# A nanobody against ribosomal protein S24e

A helical phenylalanine, with another right beside it, marks this site on 30S ribosomal protein S24e from Candidatus Parvarchaeota. The binder is a 126-residue nanobody. All structures and binding effects described here are predictions, and none has been measured.

Target sequence: MKLEVTGESSNEFFDRKTVDFYVDFEKGEKVKLLDARKELSEKYKDGMLVVLTLKNMFGLRRMKGVAQLYSNETVAKSVLPRYVLKKNGLIEDAKEKEKK

Starting nanobody: QVQLVESGGGPVEAGGSLRLSCAASGRTSDILLMAWFRQAPGKEREFLSVLLVKYTRTSIADSVKGRFTMSRDPAKITVYLQMNGLKPEDTAVYYCAAMKALDGNYYYSYKEYDDWGQGTQVTVSS

The two are predicted to dock like this:
């Protein structure tokens, strides 16, 4: 896969940067959210990177994504819903702890 | 659902101080931001301040910076607006608002807020 950042914007109140990007992939290649997160984390090493969305572009071998980079982990965990944190492998899903 | 109730408004002399309170009740666990706005007669709602609830971070509008301070009760979802050096121009209905949306980038826009209190009147004598 090939990841290209297309835009950045900052918000000081949240100590975060919003990152827009594309992922180009080969025929038969499956790109997961965590693959994109790993690649972006290599470009953005200072902070907590969270992929919000990653969607296929119809008729193209390209995905469009939006990520956020937080310079403060406590702020990030205060702002982001649990399902977003779980999708990014940053917390465990308590519902998966079923008892028998 | 979230219910917001403002209190602490009333008449005050120019140069005086007031402390507004906003108590949140109901389903408050999902609140991301709480904010203060005001609306003078014939004007749109004006952003004054915002607080990130779970981290207790605030921002305040330049127009009232140095005179107004926002804070919260450490034990419950109640926010305060301390207003010092009040002027006749501060006369307005003061509103508390709450936002639950993931994307709070436009926290200064009243159109982005989900829940509103009924407002409390502040009247600064002239």
């Amino acid at each position: 896969m090939k990841l290209e950042v297309t835009g950045e914007s900052s918000n000081e109140f949240f100590d975060r940067k919003t990152v827009d990007f594309y992922v180009d992939f080969e025929k038969g290649e499956k790109v997961k959210l965590l693959d994109a997160r790993k690649e972006l984390s290599e470009k953005y090493k200072d902070g907590m990177l969270v992929v919000l969305t990653l969607k296929n572009m119809f008729g193209l071998r390209r995905m469009k994504g939006v990520a956020q980079l937080y310079s403060n982990e406590t702020v990030a965990k205060s702002v982001l819903p649990r399902y977003v944190l779980k999708k990014n492998g940053l917390i465990e899903d308590a519902k998966e702890k079923e008892k028998k | 659902q979230v219910q917001l109730v403002e209190s602490g408004g009333g008449p005050v002399e120019a140069g005086g101080s007031l402390r507004l309170s906003c108590a949140a009740s109901g389903r408050t666990s999902d609140i991301l931001l709480m904010a203060w706005f005001r609306q003078a007669p014939g004007k749109e709602r004006e952003f004054l301040s915002v607080l990130l609830v779970k981290y207790t971070r605030t921002s305040i509008a330049d127009s009232v910076k140095g005179r107004f301070t926002m804070s919260r009760d450490p034990a419950k979802i109640t926010v305060y607006l301390q207003m010092n050096g009040l002027k006749p121009e501060d006369t307005a209905v003061y509103y508390c608002a709450a936002m639950k949306a993931l994307d709070g980038n436009y926290y200064y826009s009243y159109k982005e807020y989900d829940d509103w209190g009924q407002g409390t009147q502040v009247t600064v004598s002239s």

That phenylalanine is target Phe13. Numbering runs sequentially along each chain, without an antibody scheme. Each variant makes substitutions in the nanobody's parent sequence, meaning the best design so far, and is compared with it.

## The Phe13 patch and its rim

Tyr55→His + Arg57→His alters CDR2. Tyr55 hydrogen-bonds to target Asn72 and lies against Thr74 and Val75, while Arg57 packs on target Phe13, bonds to its backbone and forms a salt bridge with Asp15. Predicted binding after this change is weaker. No reliable pose emerges, perhaps because short, mostly neutral histidines cannot reproduce those interactions.

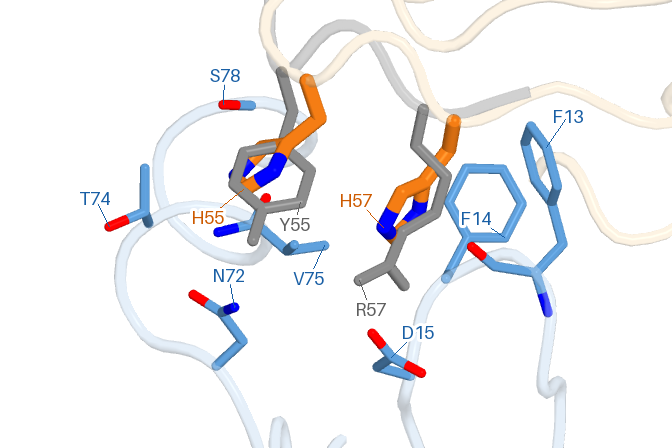
Tyr55→His + Arg57→His near target Phe13, Asp15 and Asn72, with old side chains gray, new ones orange and target residues blue. Each close-up shows one of several predicted models, with close polar atoms joined by dashes; the text counts only contacts that most of the models share.

Leu33→Tyr + Gly104→Asn replaces a CDR1 leucine resting on target Phe13 and Phe14 and a CDR3 glycine that grazes Phe14 and Arg16. Carrying these, the binder is predicted to bind less well than the parent sequence. Its placement is uncertain; either larger side chain could crowd the rings.

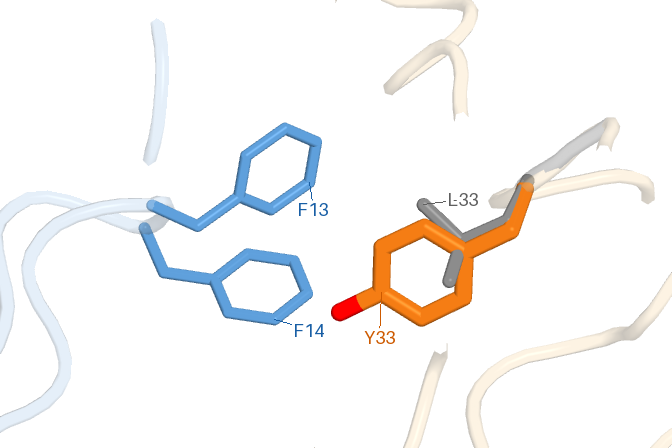
Leu33→Tyr beside target Phe13 and Phe14, overlaid on the earlier pose.

Val50→Ser + Tyr107→Pro changes CDR2 and CDR3 residues that both pack against target Phe13. In the model, the pair renders the binder less sticky toward the target. No dependable pose remains, plausibly because both substitutions strip nonpolar cover from the ring.

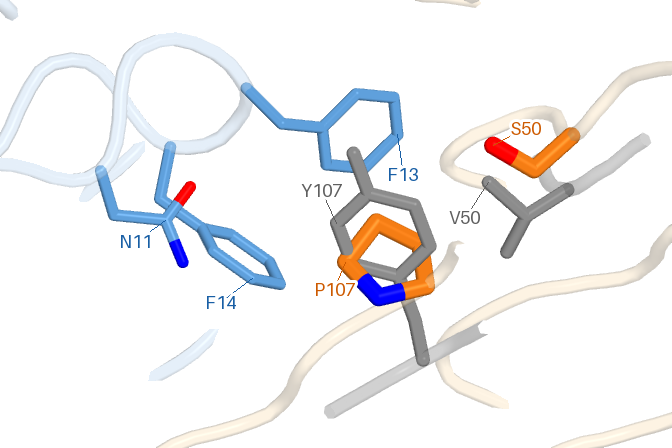
Val50→Ser + Tyr107→Pro around target Phe13 and Phe14.

Ser59→Pro + Leu102→Thr involves a CDR2 serine touching target Phe13 and a CDR3 leucine lying on target Leu80 and Pro81. If these substitutions are made, predicted binding is poorer, and the docking is unresolved. Proline may strain the backbone, and threonine offers less hydrophobic surface.

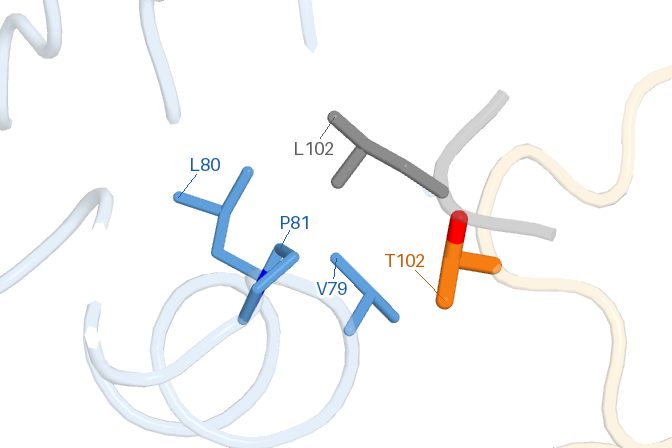
Leu102→Thr near target Val79, Leu80 and Pro81.

Leu32→Arg + Lys54→Tyr takes CDR1 Leu32, on target Val79, and CDR2 Lys54, on target Ser78. With both in place, the binder is predicted to roughly match the parent sequence, which is retained. Both contacts persist, and Arg32 adds a hydrogen bond to the Ser78 backbone. This rim seems to accept different chemistries.

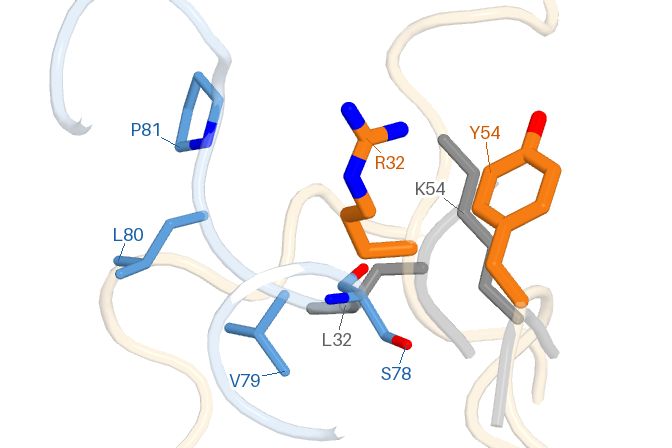
Leu32→Arg + Lys54→Tyr beside target Ser78 and Val79.

Tyr55→Ala + Arg57→Tyr revisits the residues that grip target Asn72, Thr74 and Val75, and Phe13 and Asp15, respectively. The pair is expected to weaken the complex. The model finds no convincing pose. Alanine has little reach and tyrosine cannot form a salt bridge, so either may contribute.

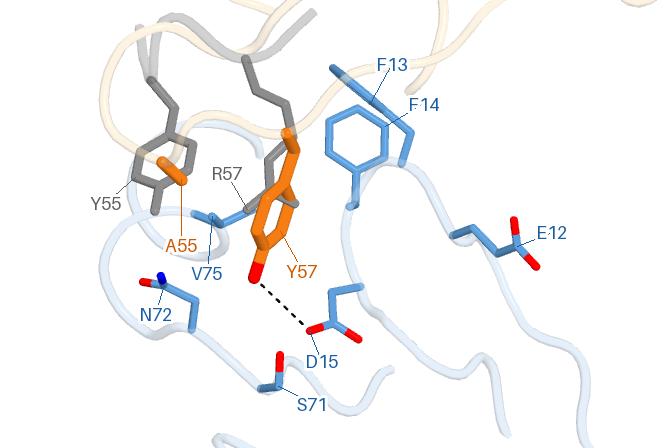
Tyr55→Ala + Arg57→Tyr near target Phe13, Asp15, Asn72 and Val75.

Leu32→Tyr + Arg57→Tyr swaps the leucine on target Val79 and the arginine spanning Phe13 and Asp15. Binding after this is computed to be weaker, again without a settled pose. Since Tyr55 is intact here, suspicion falls on the recurring loss of Arg57, although Tyr32 may also matter.

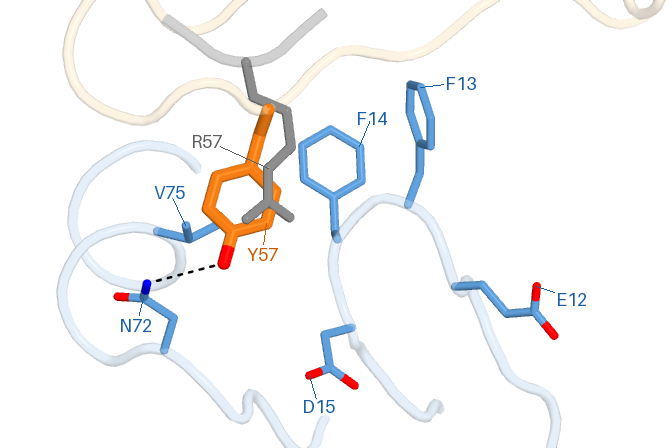
Arg57→Tyr near target Phe13 and Asp15.

## CDR3 and target Arg16

Leu32→Ala + Asn105→Asp shortens the side chain on target Val79 and puts a charge where CDR3 hydrogen-bonds to target Asn11 and Arg16. Carrying these, the binder is about unchanged in predicted binding, and the parent sequence stays. Ala32 makes no lasting contact. Asp105 forms a salt bridge with Arg16 but loses Asn11, possibly an even trade.

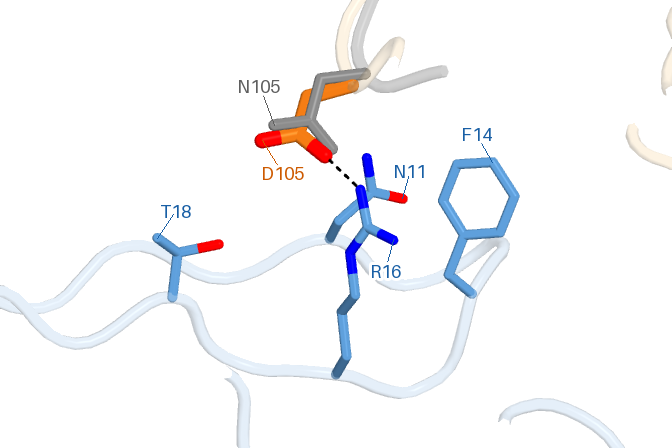
Asn105→Asp beside target Asn11 and Arg16.

Leu32→Ala + Gly104→Ser trims the same contact with target Val79 and replaces the glycine skimming Phe14 and Arg16. The pair renders the modelled binder stickier, and this variant becomes the parent sequence. Ala32 still reaches Val79. Ser104 and binder Ala101 make backbone hydrogen bonds to Arg16, and Ala101 meets Phe14. Binder Leu52 moves from target Val79 to Val75, while Asn105 loses its bond to Asn11. Serine may steady the loop, though its effect is not isolated.

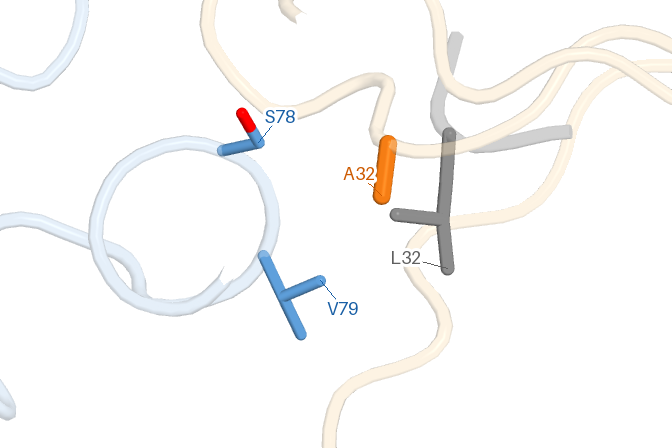
Leu32→Ala beside target Ser78 and Val79.

Ile31→Val + Asn105→Ser shortens a CDR1 residue brushing target Ser78 and the asparagine that now packs on Asn11 and Phe14 and bonds to Arg16. If these are made, binding is expected to be poorer. The pose is indeterminate. Serine may be too short to engage Arg16, which aspartate still does.

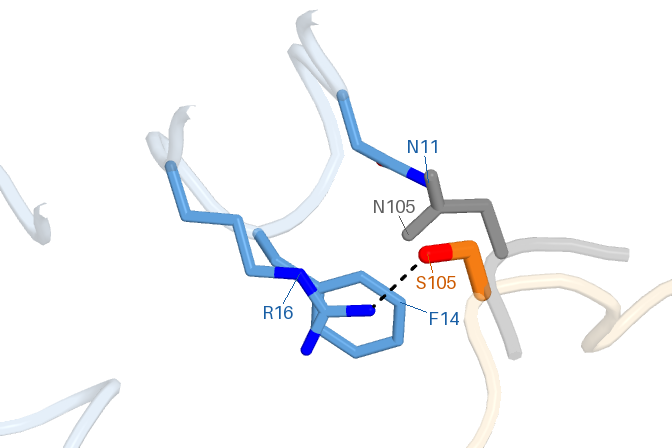
Asn105→Ser near target Asn11, Phe14 and Arg16.

Thr56→Asn + Asp103→Ile changes a CDR2 residue with no stable contact and a CDR3 aspartate that began in a salt bridge with target Arg16 but now only skirts it and Gln68. With these in place, the binder is predicted to outbind the parent sequence, and it takes over that role.

The pose shifts. Ile103 packs on target Leu52 and Pro81, and its backbone bonds to Arg16 and Gln68. Binder Ala101 leaves Phe14 and Arg16 for Pro81, and binder Leu102 gains a backbone-to-backbone hydrogen bond with Val79. Asn56 stays clear of the target, so the likelier cause is isoleucine filling a hydrophobic patch poorly suited to a charge.

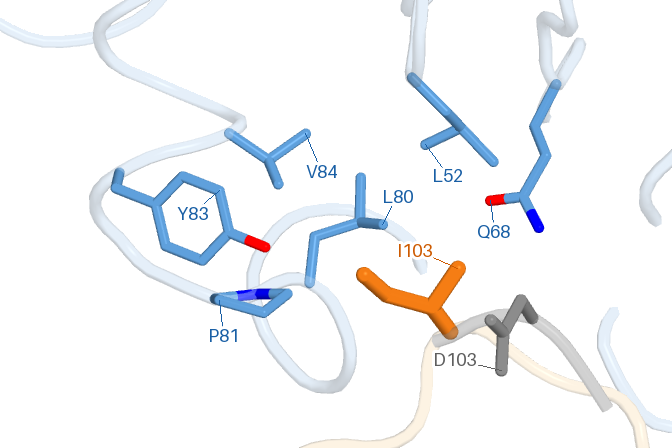
Asp103→Ile among target Leu52, Gln68 and Pro81.

Arg57→Tyr + Leu102→Glu replaces the arginine, now holding target Glu12 as well as Phe13 and Asp15, and the leucine whose backbone bonds to Val79. The pair is expected to weaken the complex greatly. No credible pose survives, perhaps because a salt bridge is lost just as a charge enters nonpolar surroundings.

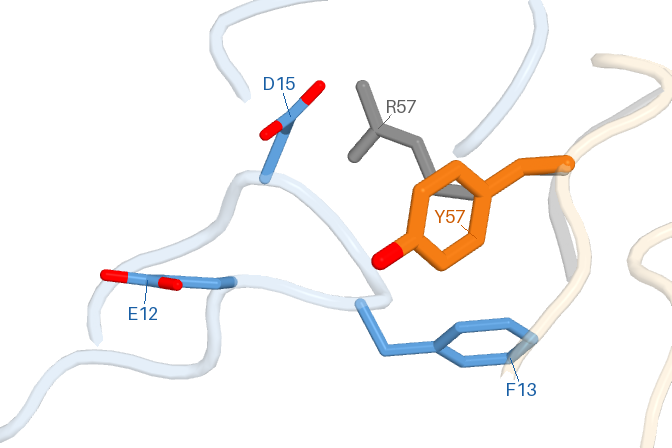
Arg57→Tyr near target Glu12, Phe13 and Asp15, overlaid on the earlier pose.

## Around target Val75 and Val79

Tyr55→Phe + Ser59→Pro removes the hydroxyl from a tyrosine that bonds to target Asn72 and packs on it and Val75, and replaces the serine on Phe13. Predicted binding afterwards is weaker. Phe55 lies against Asn72, Thr74 and Val75 without the hydrogen bond, Pro59 still touches Phe13, and binder Lys54 leaves Ser78. The contacts do not settle the cause, but Pro59 accompanied an earlier decline too.

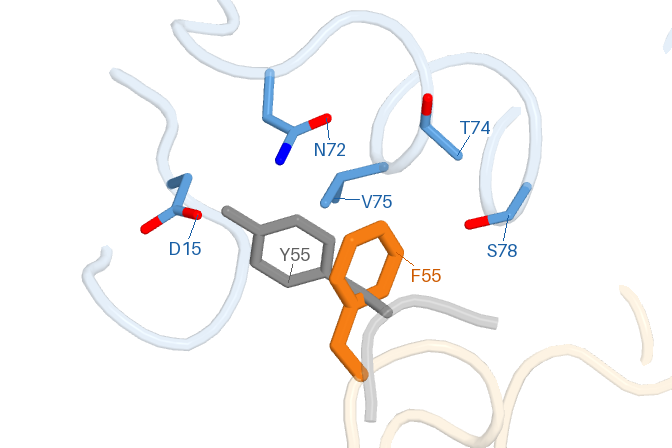
Tyr55→Phe beside target Asn72, Thr74 and Val75.

Tyr55→Val + Leu102→Ile puts β-branched side chains in place of the tyrosine on target Asn72 and Val75 and the leucine bonded to the Val79 backbone. Carrying these, the binder is greatly improved in predicted binding and becomes the parent sequence.

Val55 packs on target Thr74 and Val75, so the Asn72 bond appears dispensable. Ile102 keeps the Val79 bond, packs on Phe14 and Val79, and adds a backbone bond to Arg16. Binder Leu52 lets go of Phe14, and Arg57 of Glu12. Compact hydrophobic shapes probably fit more closely, though the credit cannot be divided.

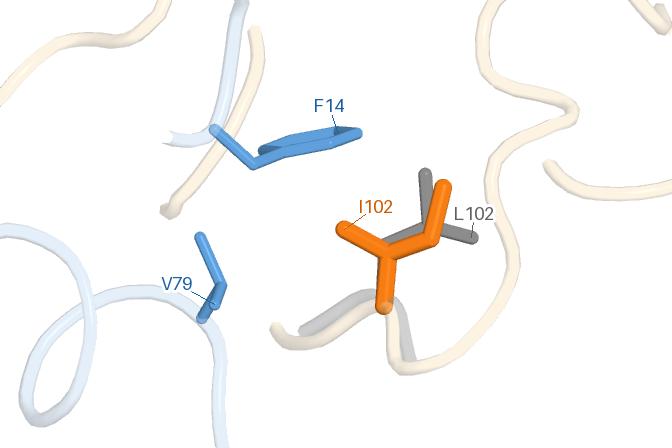
Leu102→Ile beside target Phe14 and Val79.

Ile102→Tyr + Asn105→Asp replaces the isoleucine engaging target Phe14, Arg16 and Val79 and the asparagine bonded to Asn11 and Arg16. The pair renders the modelled binder less sticky. Tyr102 keeps Phe14 and the Val79 backbone bond but loses the Val79 packing and the Arg16 bond. Asp105 holds Asn11 and forms a salt bridge with Arg16, so an ill-fitting ring at 102 seems the likelier cause.

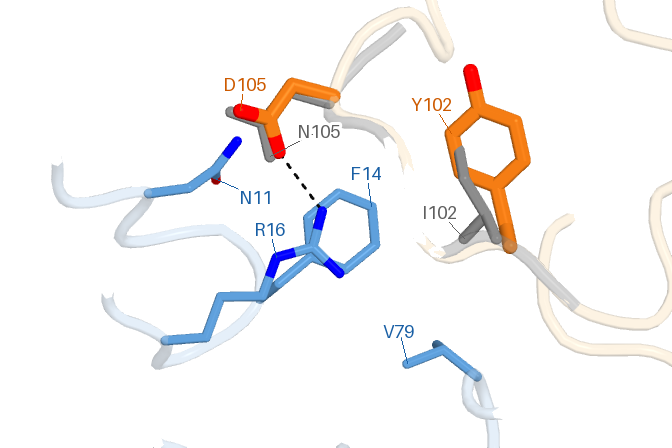
Ile102→Tyr + Asn105→Asp near target Asn11, Phe14, Arg16 and Val79.

## The Asn11 edge and the aromatic patch

Asn105→Asp + Ser109→Asp alters the partner of target Asn11 and Arg16, plus a CDR3 serine with no regular contact. If these are made, predicted binding is comparable, and the parent sequence stands. Asp105 again engages both partners, while Asp109 stays off the target. The cost of desolvating a charge may offset the salt bridge.

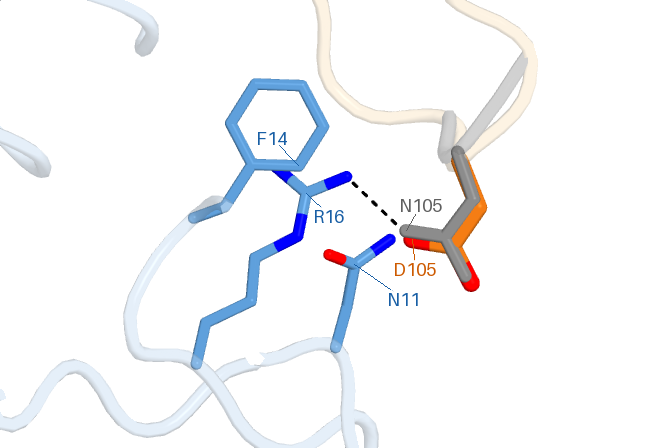
Asn105→Asp with target Asn11, Phe14 and Arg16.

Lys100→Ala + Asn105→Asp combines that change opposite target Asn11 and Arg16 with shortening a CDR3 lysine that hardly reaches Ser78. With these in place, the binder is expected to about match the parent sequence, which is kept. Ala100 remains marginal and Asp105 behaves as before. Aspartate's apparent neutrality further implicates Tyr102 in the earlier decline.

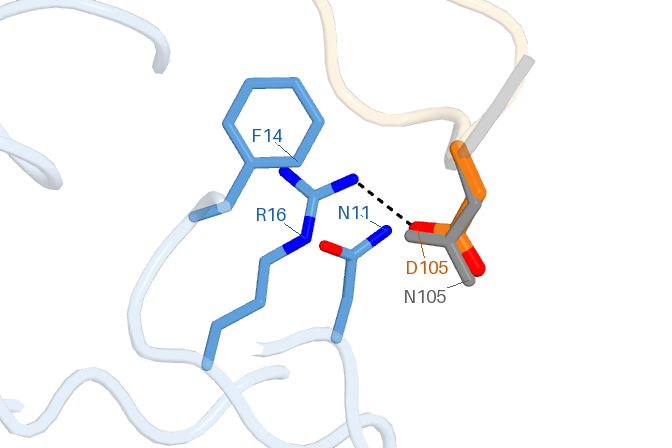
Asn105→Asp facing target Asn11 and Arg16.

Ala32→Leu + Arg57→Phe restores the original leucine at the Val79 contact and replaces the arginine on target Phe13 and Asp15. The pair is expected to weaken the complex sharply, and no trustworthy pose results. Phenylalanine can supply neither the hydrogen bond nor the salt bridge, and leucine may no longer suit the shifted pose.

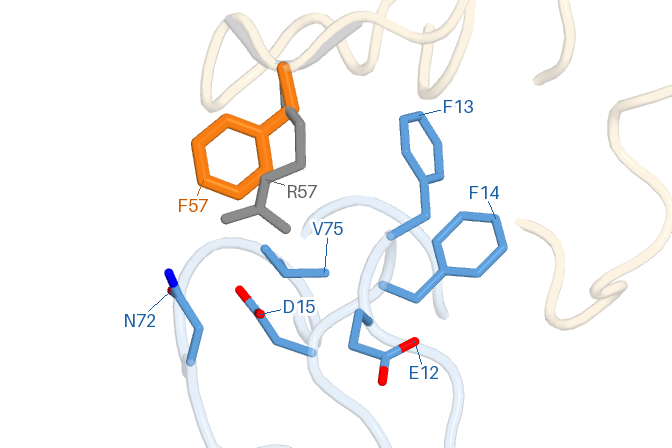
Arg57→Phe near target Phe13 and Asp15, overlaid on the earlier pose.

Ala32→Met + Leu52→Val enlarges the residue on target Val79 and shortens the CDR2 leucine spanning Phe13 and Val75. Predicted binding after this is far weaker. Met32 only brushes target Ser78, Val79 and Leu80. Val52 contacts Phe13 and Phe14 but not Val75, and binder Val55 loses Thr74 and Val75. Either substitution could have loosened CDR2 from that helix.

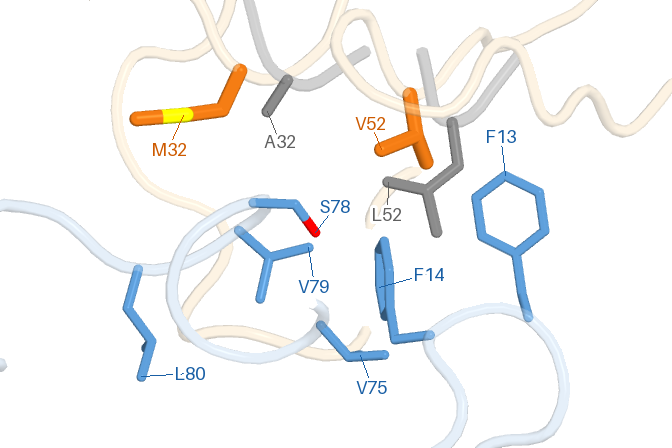
Ala32→Met + Leu52→Val near target Phe13, Val75 and Val79.

## What the target wants

The best design carries Leu32→Ala + Tyr55→Val + Thr56→Asn + Leu102→Ile + Asp103→Ile + Gly104→Ser. It is predicted to bind far better than the start, with a confidently modelled interface.

Final nanobody: QVQLVESGGGPVEAGGSLRLSCAASGRTSDIALMAWFRQAPGKEREFLSVLLVKVNRTSIADSVKGRFTMSRDPAKITVYLQMNGLKPEDTAVYYCAAMKAIISNYYYSYKEYDDWGQGTQVTVSS

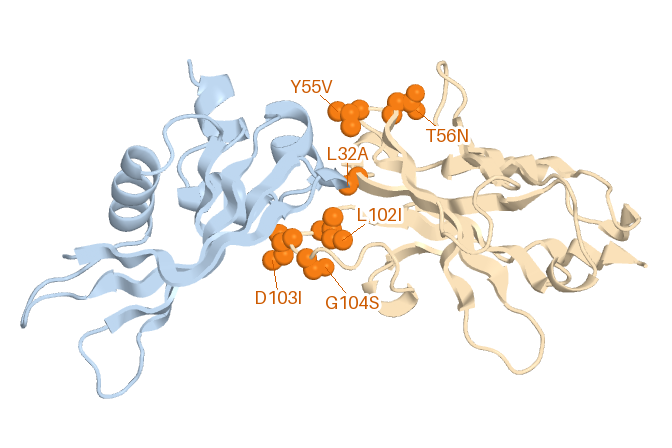
The final complex, with the target pale blue, the binder pale orange and side chains that differ from the start as orange spheres.

The predictions favor hydrophobic cover for target Phe13 and Phe14, supplied by binder Leu33, Val50, Leu52 and Tyr107. They favor Arg57 reaching target Asp15 and the Phe13 backbone: every variant replacing it fares worse, though each carries a second substitution.

Compact, branched side chains suit binder position 55 against target Thr74 and Val75, position 102 against Phe14 and Val79, and position 103 against target Leu52 and Pro81. Target Arg16 is well served by backbone hydrogen bonds from binder Ile102, Ile103 and Ser104, with asparagine or aspartate at 105. Alanine suffices at binder position 32, and positions 54, 100 and 109 look tolerant.

On the evidence of these paired substitutions, the predictions argue against proline at binder positions 59 and 107, polar or aromatic residues at 102, tyrosine at 33, and shorter side chains at 50, 52 and 105.